Designing a minibinder for the head-tail joining protein of Candidatus Desulfatibia profunda

Target sequence: MTFSSQLTTDLAVFFNTDEFAETVIYTATGGIAASITAIVTREGEGQEPYVRGIFTATALVLVKKSEVATPRHGDIYAFDSQTWEHDPGRGVVYEDAQLYEVALRRVD

Starting binder: SKEELKRTLSRPMLMIAKKLVERGEGVSEELADRYMRIFIENFGLTEEEAAEIVRKAIRFVEEAQ

The predicted pose of the binder on its target:
């Protein structure tokens, strides 16, 4: 049993949908939709000082590498009855051996 | 390594803190105690190491409120 393997198992305590994690439908670019668990932080609708009249909600999603192996532009996340895409400008904002944190923007 | 472990555990704790801010909530004593126990019992952190992570989350929530 490796440190990485034990850590993956123990992280399940955080990805419990009864508390802070949510079920999200993740579709990798060119792939098939799959149910994952993620911790989602909703940042609200962006107000861009340079671009009037363009408002879209943004979010951060913390995901396990076991469920989202290669986050990239074109990936789709479904939650809140809406479609969110991997933000091409921000993308992956955090990574370690177990986790990605990905910036999303809502597709309107 | 212990440094990698602390980094990995700090991230979901920070996301949870952000989620509490979204909900207009604070870090309750019960919630803090629960995550202290998880870090110590499930992940083998010392009390001092666990407190470092939990206090960072408390500070984040307090500063955002």
């Amino acid at each position: 049993m490796t440190f990485s393997s034990q850590l993956t198992t123990d992280l399940a305590v955080f990805f419990n949908t009864d508390e802070f994690a949510e079920t999200v439908i993740y579709t990798a670019t060119g792939g098939i939709a799959a149910s994952i668990t993620a911790i989602v932080t909703r940042e609200g609708e962006g107000q861009e000082p340079y671009v009037r009249g363009i408002f879209t909600a943004t979010a951060l999603v913390l995901v396990k590498k076991s469920e989202v192996a290669t986050p990239r532009h074109g990936d789709i996340y479904a939650f809140d009855s809406q479609t969110w895409e991997h933000d091409p400008g921000r993308g992956v904002v955090y990574e370690d051996a177990q986790l990605y944190e990905v910036a999303l923007r809502r597709v309107d | 390594s212990k440094e990698e472990l602390k980094r990995t555990l700090s991230r979901p704790m920070l996301m949870i803190a952000k989620k509490l801010v979204e909900r207009g909530e604070g870090v309750s004593e019960e919630l803090a105690d629960r995550y202290m126990r998880i870090f110590i019992e499930n992940f083998g952190l010392t009390e001092e190491e666990a407190a470092e992570i939990v206090r960072k989350a408390i500070r984040f929530v307090e500063e955002a409120q």

All structures and effects described here come from comparing computed models of the interface, and none has been measured.

Q: What does glutamate in place of the binder's Pro12 do?

A: It is predicted to destabilize the complex. Proline rests against the target's Phe14 and Leu62, whereas the mutant cannot be placed reliably. Burying a charge among these hydrophobic side chains is probably costly.

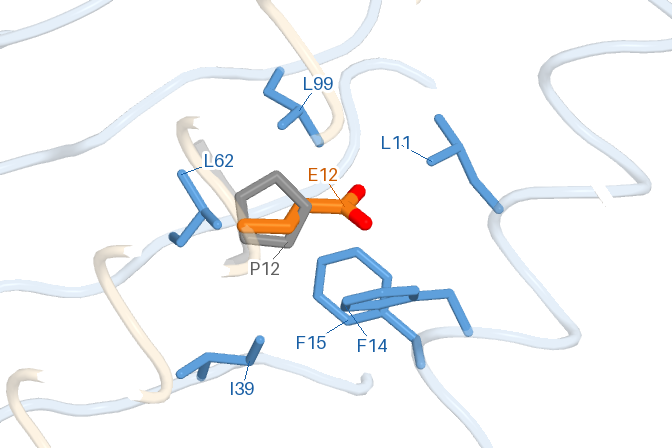
Glutamate in place of Pro12 near the target's Phe14 and Leu62, with the old side chain gray, the new one orange and target residues blue. Only one of the repeated predictions is pictured each time, with dashes for its possible hydrogen bonds; the text follows the consensus of the predictions, so the two can differ.

Q: What about asparagine in place of the binder's Arg11?

A: The prediction is a destabilized complex. Arginine lies against the target's Tyr94 and forms a salt bridge with its Glu101. Short, neutral asparagine is unlikely to do both jobs, and no dependable arrangement emerges.

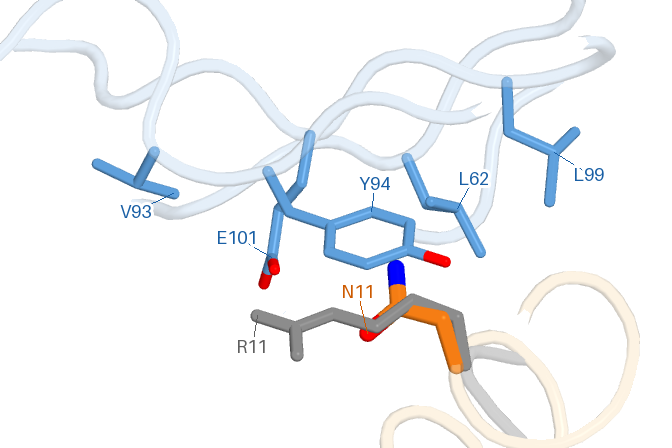
Asparagine in place of Arg11, beside the target's Tyr94 and Glu101.

Q: And serine in place of Arg11?

A: This too is predicted to destabilize the complex. The binder's position becomes uncertain, plausibly because serine has neither arginine's reach nor its charge.

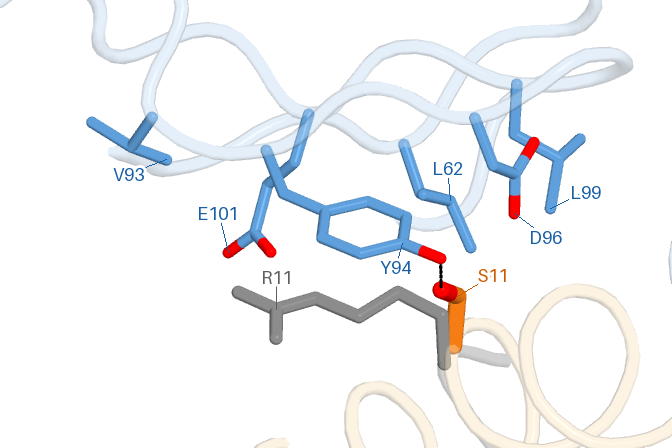
Serine in place of Arg11, with the target's Tyr94, Asp96 and Glu101.

Q: How does tryptophan in place of Phe39 fare?

A: It is predicted to destabilize the complex greatly. Phe39, on the binder's second helix, leans on the target's Phe14. The mutant has no convincing fit, suggesting too little room for the larger ring system.

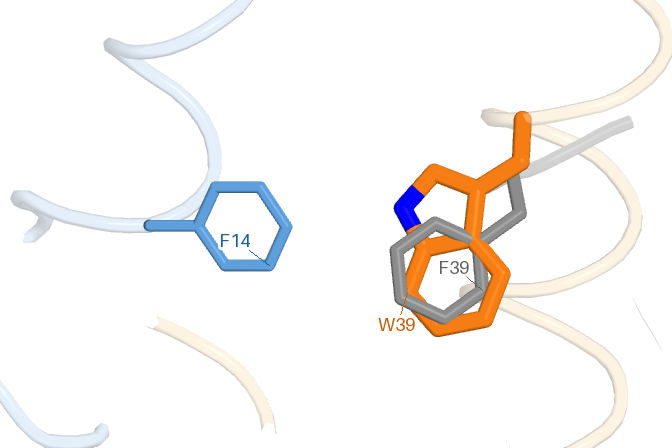
Tryptophan in place of Phe39, next to the target's Phe14.

Q: What happens with leucine in place of Arg11?

A: Destabilization is predicted, and the model cannot settle on a placement. Leucine could offer the target's Tyr94 a hydrophobic surface, but cannot pair with its Glu101.

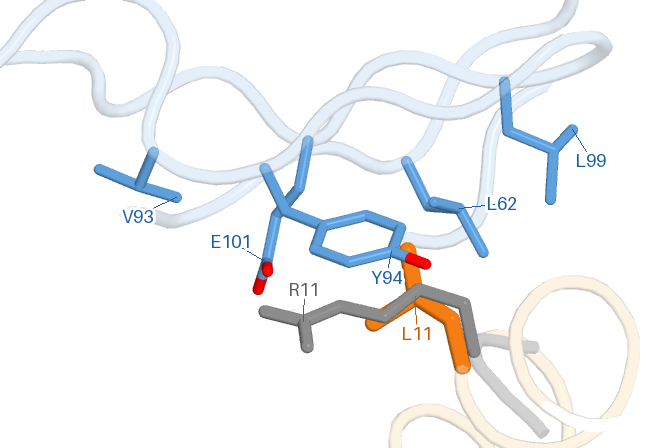
Leucine in place of Arg11, near the target's Leu62, Tyr94 and Glu101.

Q: What is the effect of lysine in place of the binder's Arg34?

A: Predicted stability hardly changes. Lysine keeps the salt bridge to the target's Glu19, so either positive side chain seems to serve, although the binder's Ile38 loses contact with the target's Val13. Arginine stays.

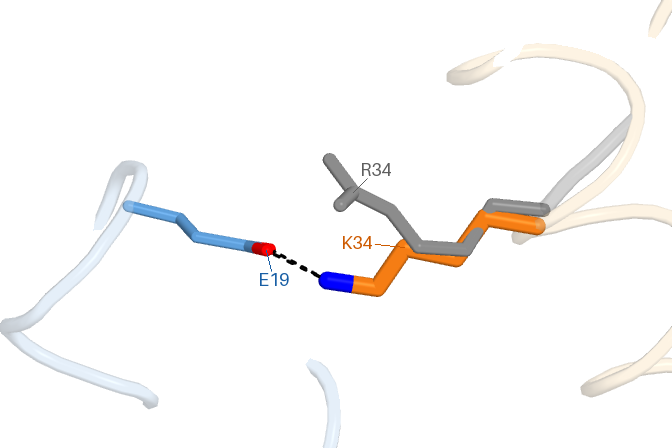
Lysine in place of Arg34, with the target's Glu19.

Q: What follows from tyrosine in place of the binder's Leu20?

A: The complex is predicted to be strongly destabilized. Leucine nestles against the target's Phe20, while the tyrosine mutant lacks a trustworthy position. The bulkier ring may crowd this contact.

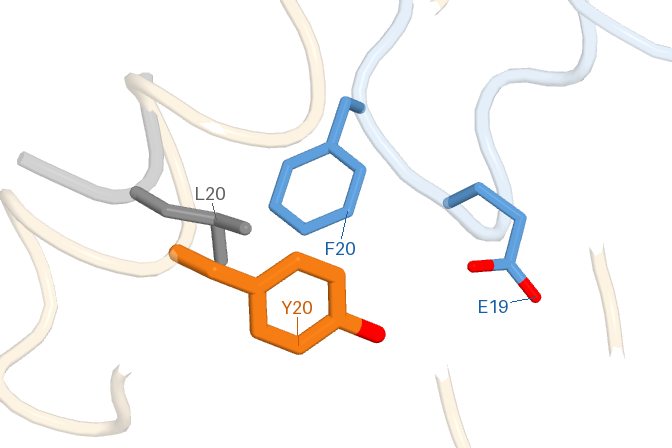
Tyrosine in place of Leu20, beside the target's Glu19 and Phe20.

Q: How about valine in place of Arg11?

A: It is predicted to destabilize the complex. Valine touches the target's Leu62, Tyr94 and Leu99, but the bridge to Glu101 is gone. Added hydrophobic contact apparently cannot make up for the missing charge.

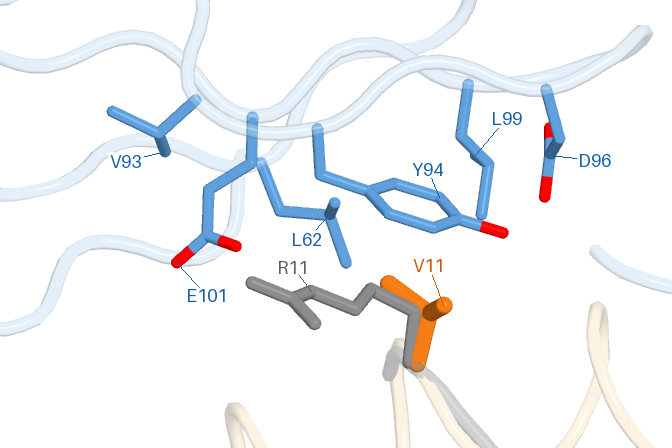
Valine in place of Arg11, among the target's Leu62, Tyr94, Leu99 and Glu101.

Q: What if the binder has methionine in place of Leu9, phenylalanine in place of Leu20 and lysine in place of Arg34?

A: A large destabilization is predicted. The original residues meet the target's Phe14, Phe20 and Glu19 respectively, but the mutant cannot be positioned with confidence. Lys34 was harmless alone, and the tyrosine result makes a ring at position 20 suspect, though methionine may contribute.

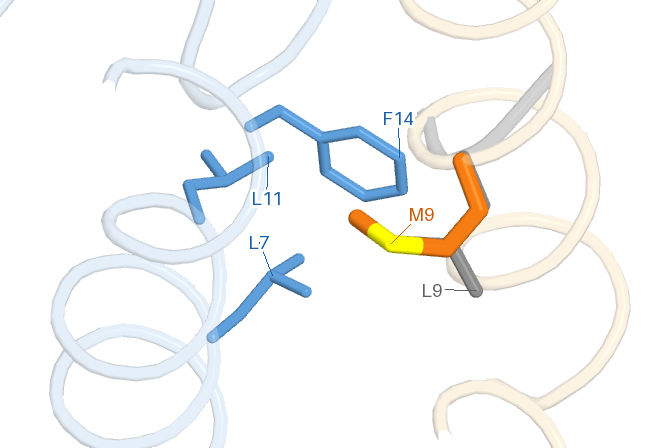
Methionine in place of Leu9, near the target's Leu7, Leu11 and Phe14.

Q: What does arginine in place of the binder's Leu5 do?

A: The model predicts that it destabilizes the complex. Position 5 trades the target's Leu7 for Phe3, and the binder's Leu9 comes away from the target's Phe14. New contacts from the binder's Arg11 and Pro12, to the target's Leu62 and Leu99 respectively, seem not to compensate.

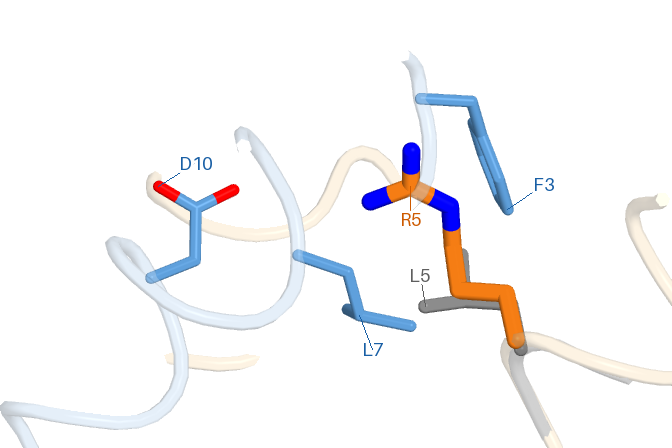
Arginine in place of Leu5, with the target's Phe3, Leu7 and Asp10.

Q: And isoleucine in place of the binder's Arg7?

A: This mutation is predicted to be destabilizing. Arginine only grazes the target's Tyr94 and Asp96, and isoleucine only Tyr94, so local contacts explain little. Farther along, the binder's Lys18 loses its salt bridge to the target's Glu101.

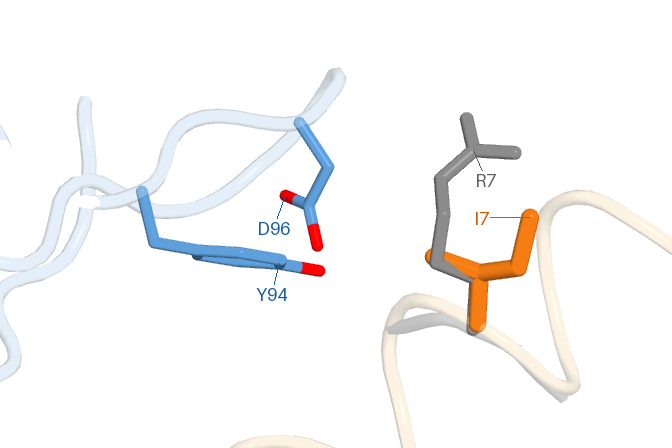
Isoleucine in place of Arg7, near the target's Tyr94 and Asp96.

Q: How does serine in place of Pro12 fare?

A: It is predicted to destabilize the complex. Serine keeps the target's Phe14 but loses Leu62, and the binder's Phe43 parts from the target's Val13. Like glutamate, it may be too polar for this spot.

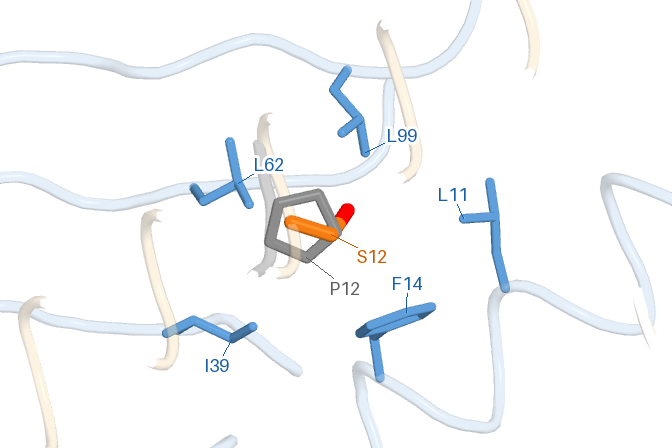
Serine in place of Pro12, by the target's Phe14, Leu62 and Leu99.

Q: What happens with tryptophan in place of the binder's Lys19?

A: A sharply destabilized complex is predicted. On the target, lysine touches Phe20, pairs with Glu22 and hydrogen-bonds to the Val40 backbone, while lying near the like-charged Arg42. Tryptophan yields no reliable arrangement, perhaps because of its bulk.

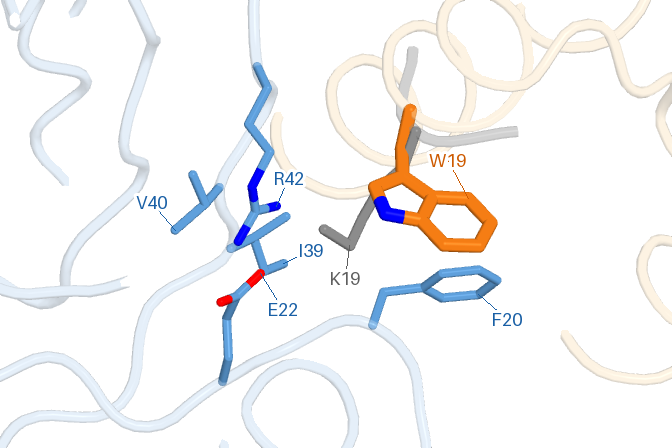
Tryptophan in place of Lys19, with the target's Phe20, Glu22, Val40 and Arg42.

Q: And with valine in place of Lys19?

A: Valine is predicted to stabilize the complex. It keeps only the contact with the target's Phe20, giving up both polar bonds but also the nearness of like charges. A compact hydrophobic side chain seems to suit this site. The mutant becomes the best design so far.

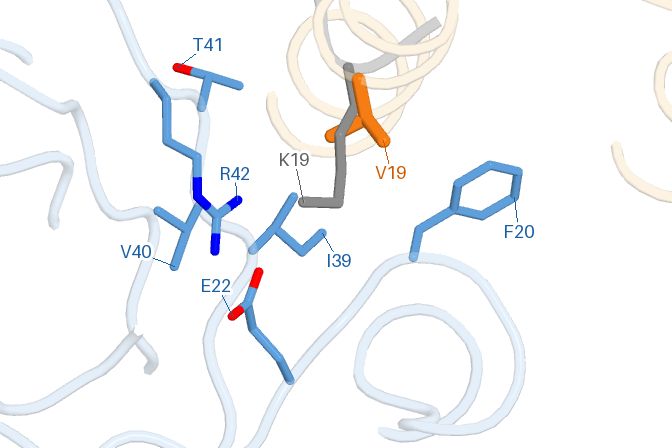
Valine in place of Lys19, beside the target's Phe20, Val40 and Arg42.

Q: With Val19 kept, what does arginine in place of the binder's Asn42 do?

A: The prediction is further stabilization. Asparagine scarcely reaches the target's Asp10 and Val13, whereas arginine lies against both and forms a salt bridge with Asp10. The fuller contact may explain the gain, and Arg42 is carried forward.

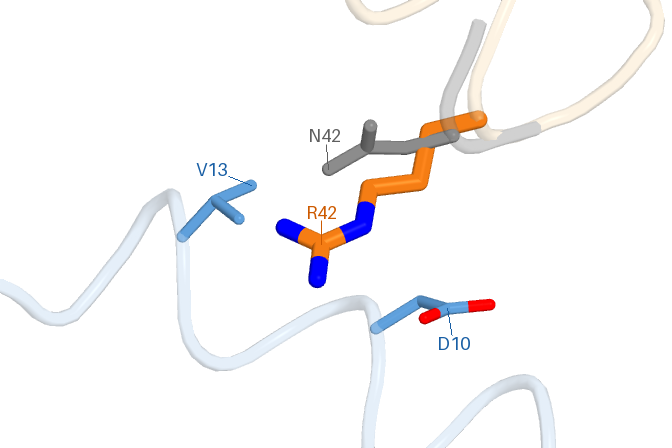
Arginine in place of Asn42, with the target's Asp10 and Val13.

Q: What comes of isoleucine in place of Pro12, lysine in place of Met15 and glutamate in place of Lys18, all on the binder's first helix?

A: Together they are predicted to stabilize the complex greatly. Ile12 keeps the target's Phe14 and exchanges Leu62 for Leu99, and it should suit a helix better than proline. Lys15 gives up the target's Leu60 and Val61 but still lies along Ile39 and Leu62, adding a hydrogen bond to Thr41 and a salt bridge to Glu101. Glu18 also gains a hydrogen bond to Thr41, despite sitting near the like-charged Glu101.

Elsewhere, the binder's Thr8 and Ile38 pick up the target's Leu99 and Phe14 respectively. No single mutation can be credited, and all three join the best design so far.

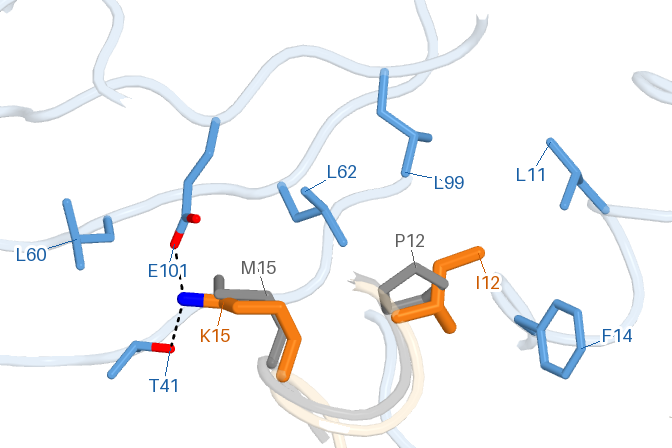
Lysine in place of Met15 and isoleucine in place of Pro12, with the target's Phe14, Thr41, Leu99 and Glu101.

Q: What about isoleucine in place of the binder's Glu22, lysine in place of Arg23 and leucine in place of Phe39?

A: Relative to the best design so far, this is predicted to destabilize the complex. Position 22 loosens from the target's Thr41 and loses its hydrogen bond to the Arg42 backbone. Position 23 loses its bond to the target's Glu19 backbone, and Leu39 only brushes Phe14. The binder's Met13 and Tyr35 gain contacts while Leu9 loses one, and the blame cannot be apportioned.

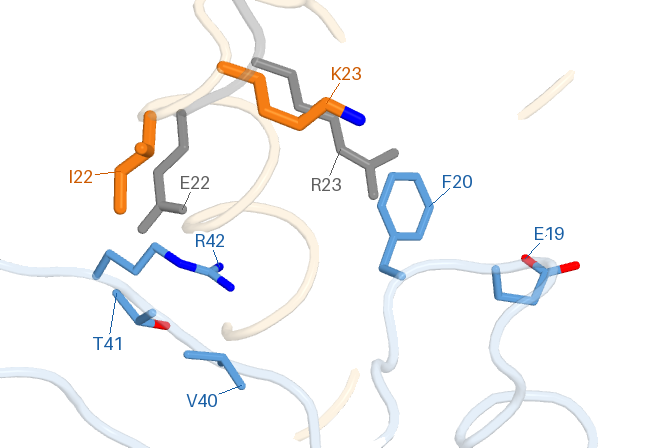
Isoleucine in place of Glu22 and lysine in place of Arg23, near the target's Glu19, Thr41 and Arg42.

Q: What is the effect of leucine in place of the binder's Arg42?

A: Stability is predicted to stay about level. In the best design so far, arginine now makes only glancing contact with the target's Asp10 and Val13, while leucine rests on both. The earlier salt bridge therefore looks dispensable, but Arg42 remains.

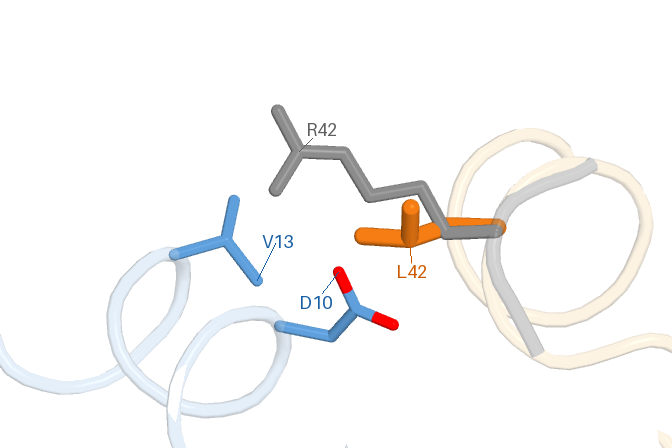
Leucine in place of Arg42, beside the target's Asp10 and Val13.

Q: What if the binder has lysine in place of Arg11, valine in place of Leu20 and aspartate in place of Glu22?

A: Little change in stability is predicted. Lys11 preserves the target's Tyr94 contact and Glu101 salt bridge, and also touches Leu62. Val20 still meets the target's Phe20, while the shorter Asp22 hardly reaches its Thr41 and Arg42. Gains and losses may cancel, and the mutations are not kept.

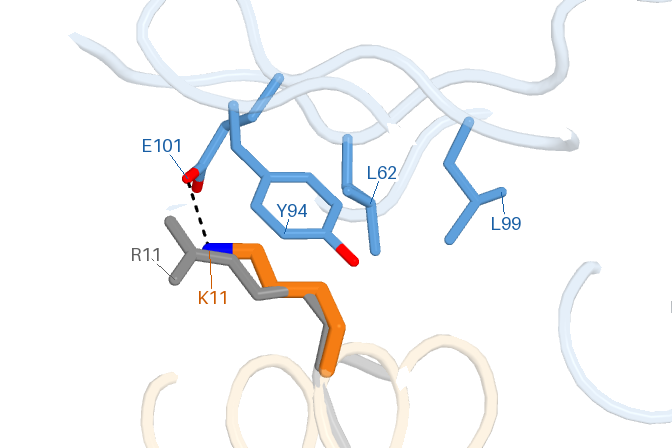
Lysine in place of Arg11, with the target's Leu62, Tyr94 and Glu101.

The best design overall carries Ile12, Lys15, Glu18, Val19 and Arg42. It is predicted to form a much more stable complex than the starting binder, with a confidently modelled interface.

Final binder: SKEELKRTLSRIMLKIAEVLVERGEGVSEELADRYMRIFIERFGLTEEEAAEIVRKAIRFVEEAQ

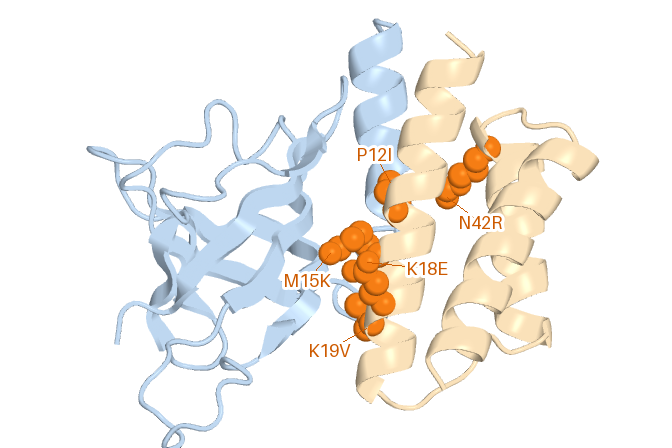
The whole final complex, with the target pale blue, the binder pale orange and side chains that differ from the start as orange spheres.

The predictions favor hydrophobic cover for the target's two central phenylalanines. Phe14 is surrounded by the binder's Leu9, Ile12, Tyr35, Ile38, Phe39 and Phe43, and Phe20 by Ile16, Val19, Leu20 and Leu31. Position 12 seems to need a nonpolar side chain, and positions 19 and 20 suit modest aliphatic ones.

They also favor long, positive side chains at binder positions 11 and 34, facing the target's Glu101 and Glu19. Lys15 adds another bridge to Glu101, though it was tested only in combination. The binder's Glu18, Glu22 and Arg23 supply hydrogen bonds to the target's Thr41 and its Arg42 and Glu19 backbones respectively, and position 42 accepts arginine or leucine.

They disfavor tryptophan at binder position 19 or 39, an aromatic ring at 20, glutamate or serine at 12, and replacing Leu5 with arginine or Arg7 with isoleucine. Every uncharged replacement tried at position 11 is predicted to destabilize the complex.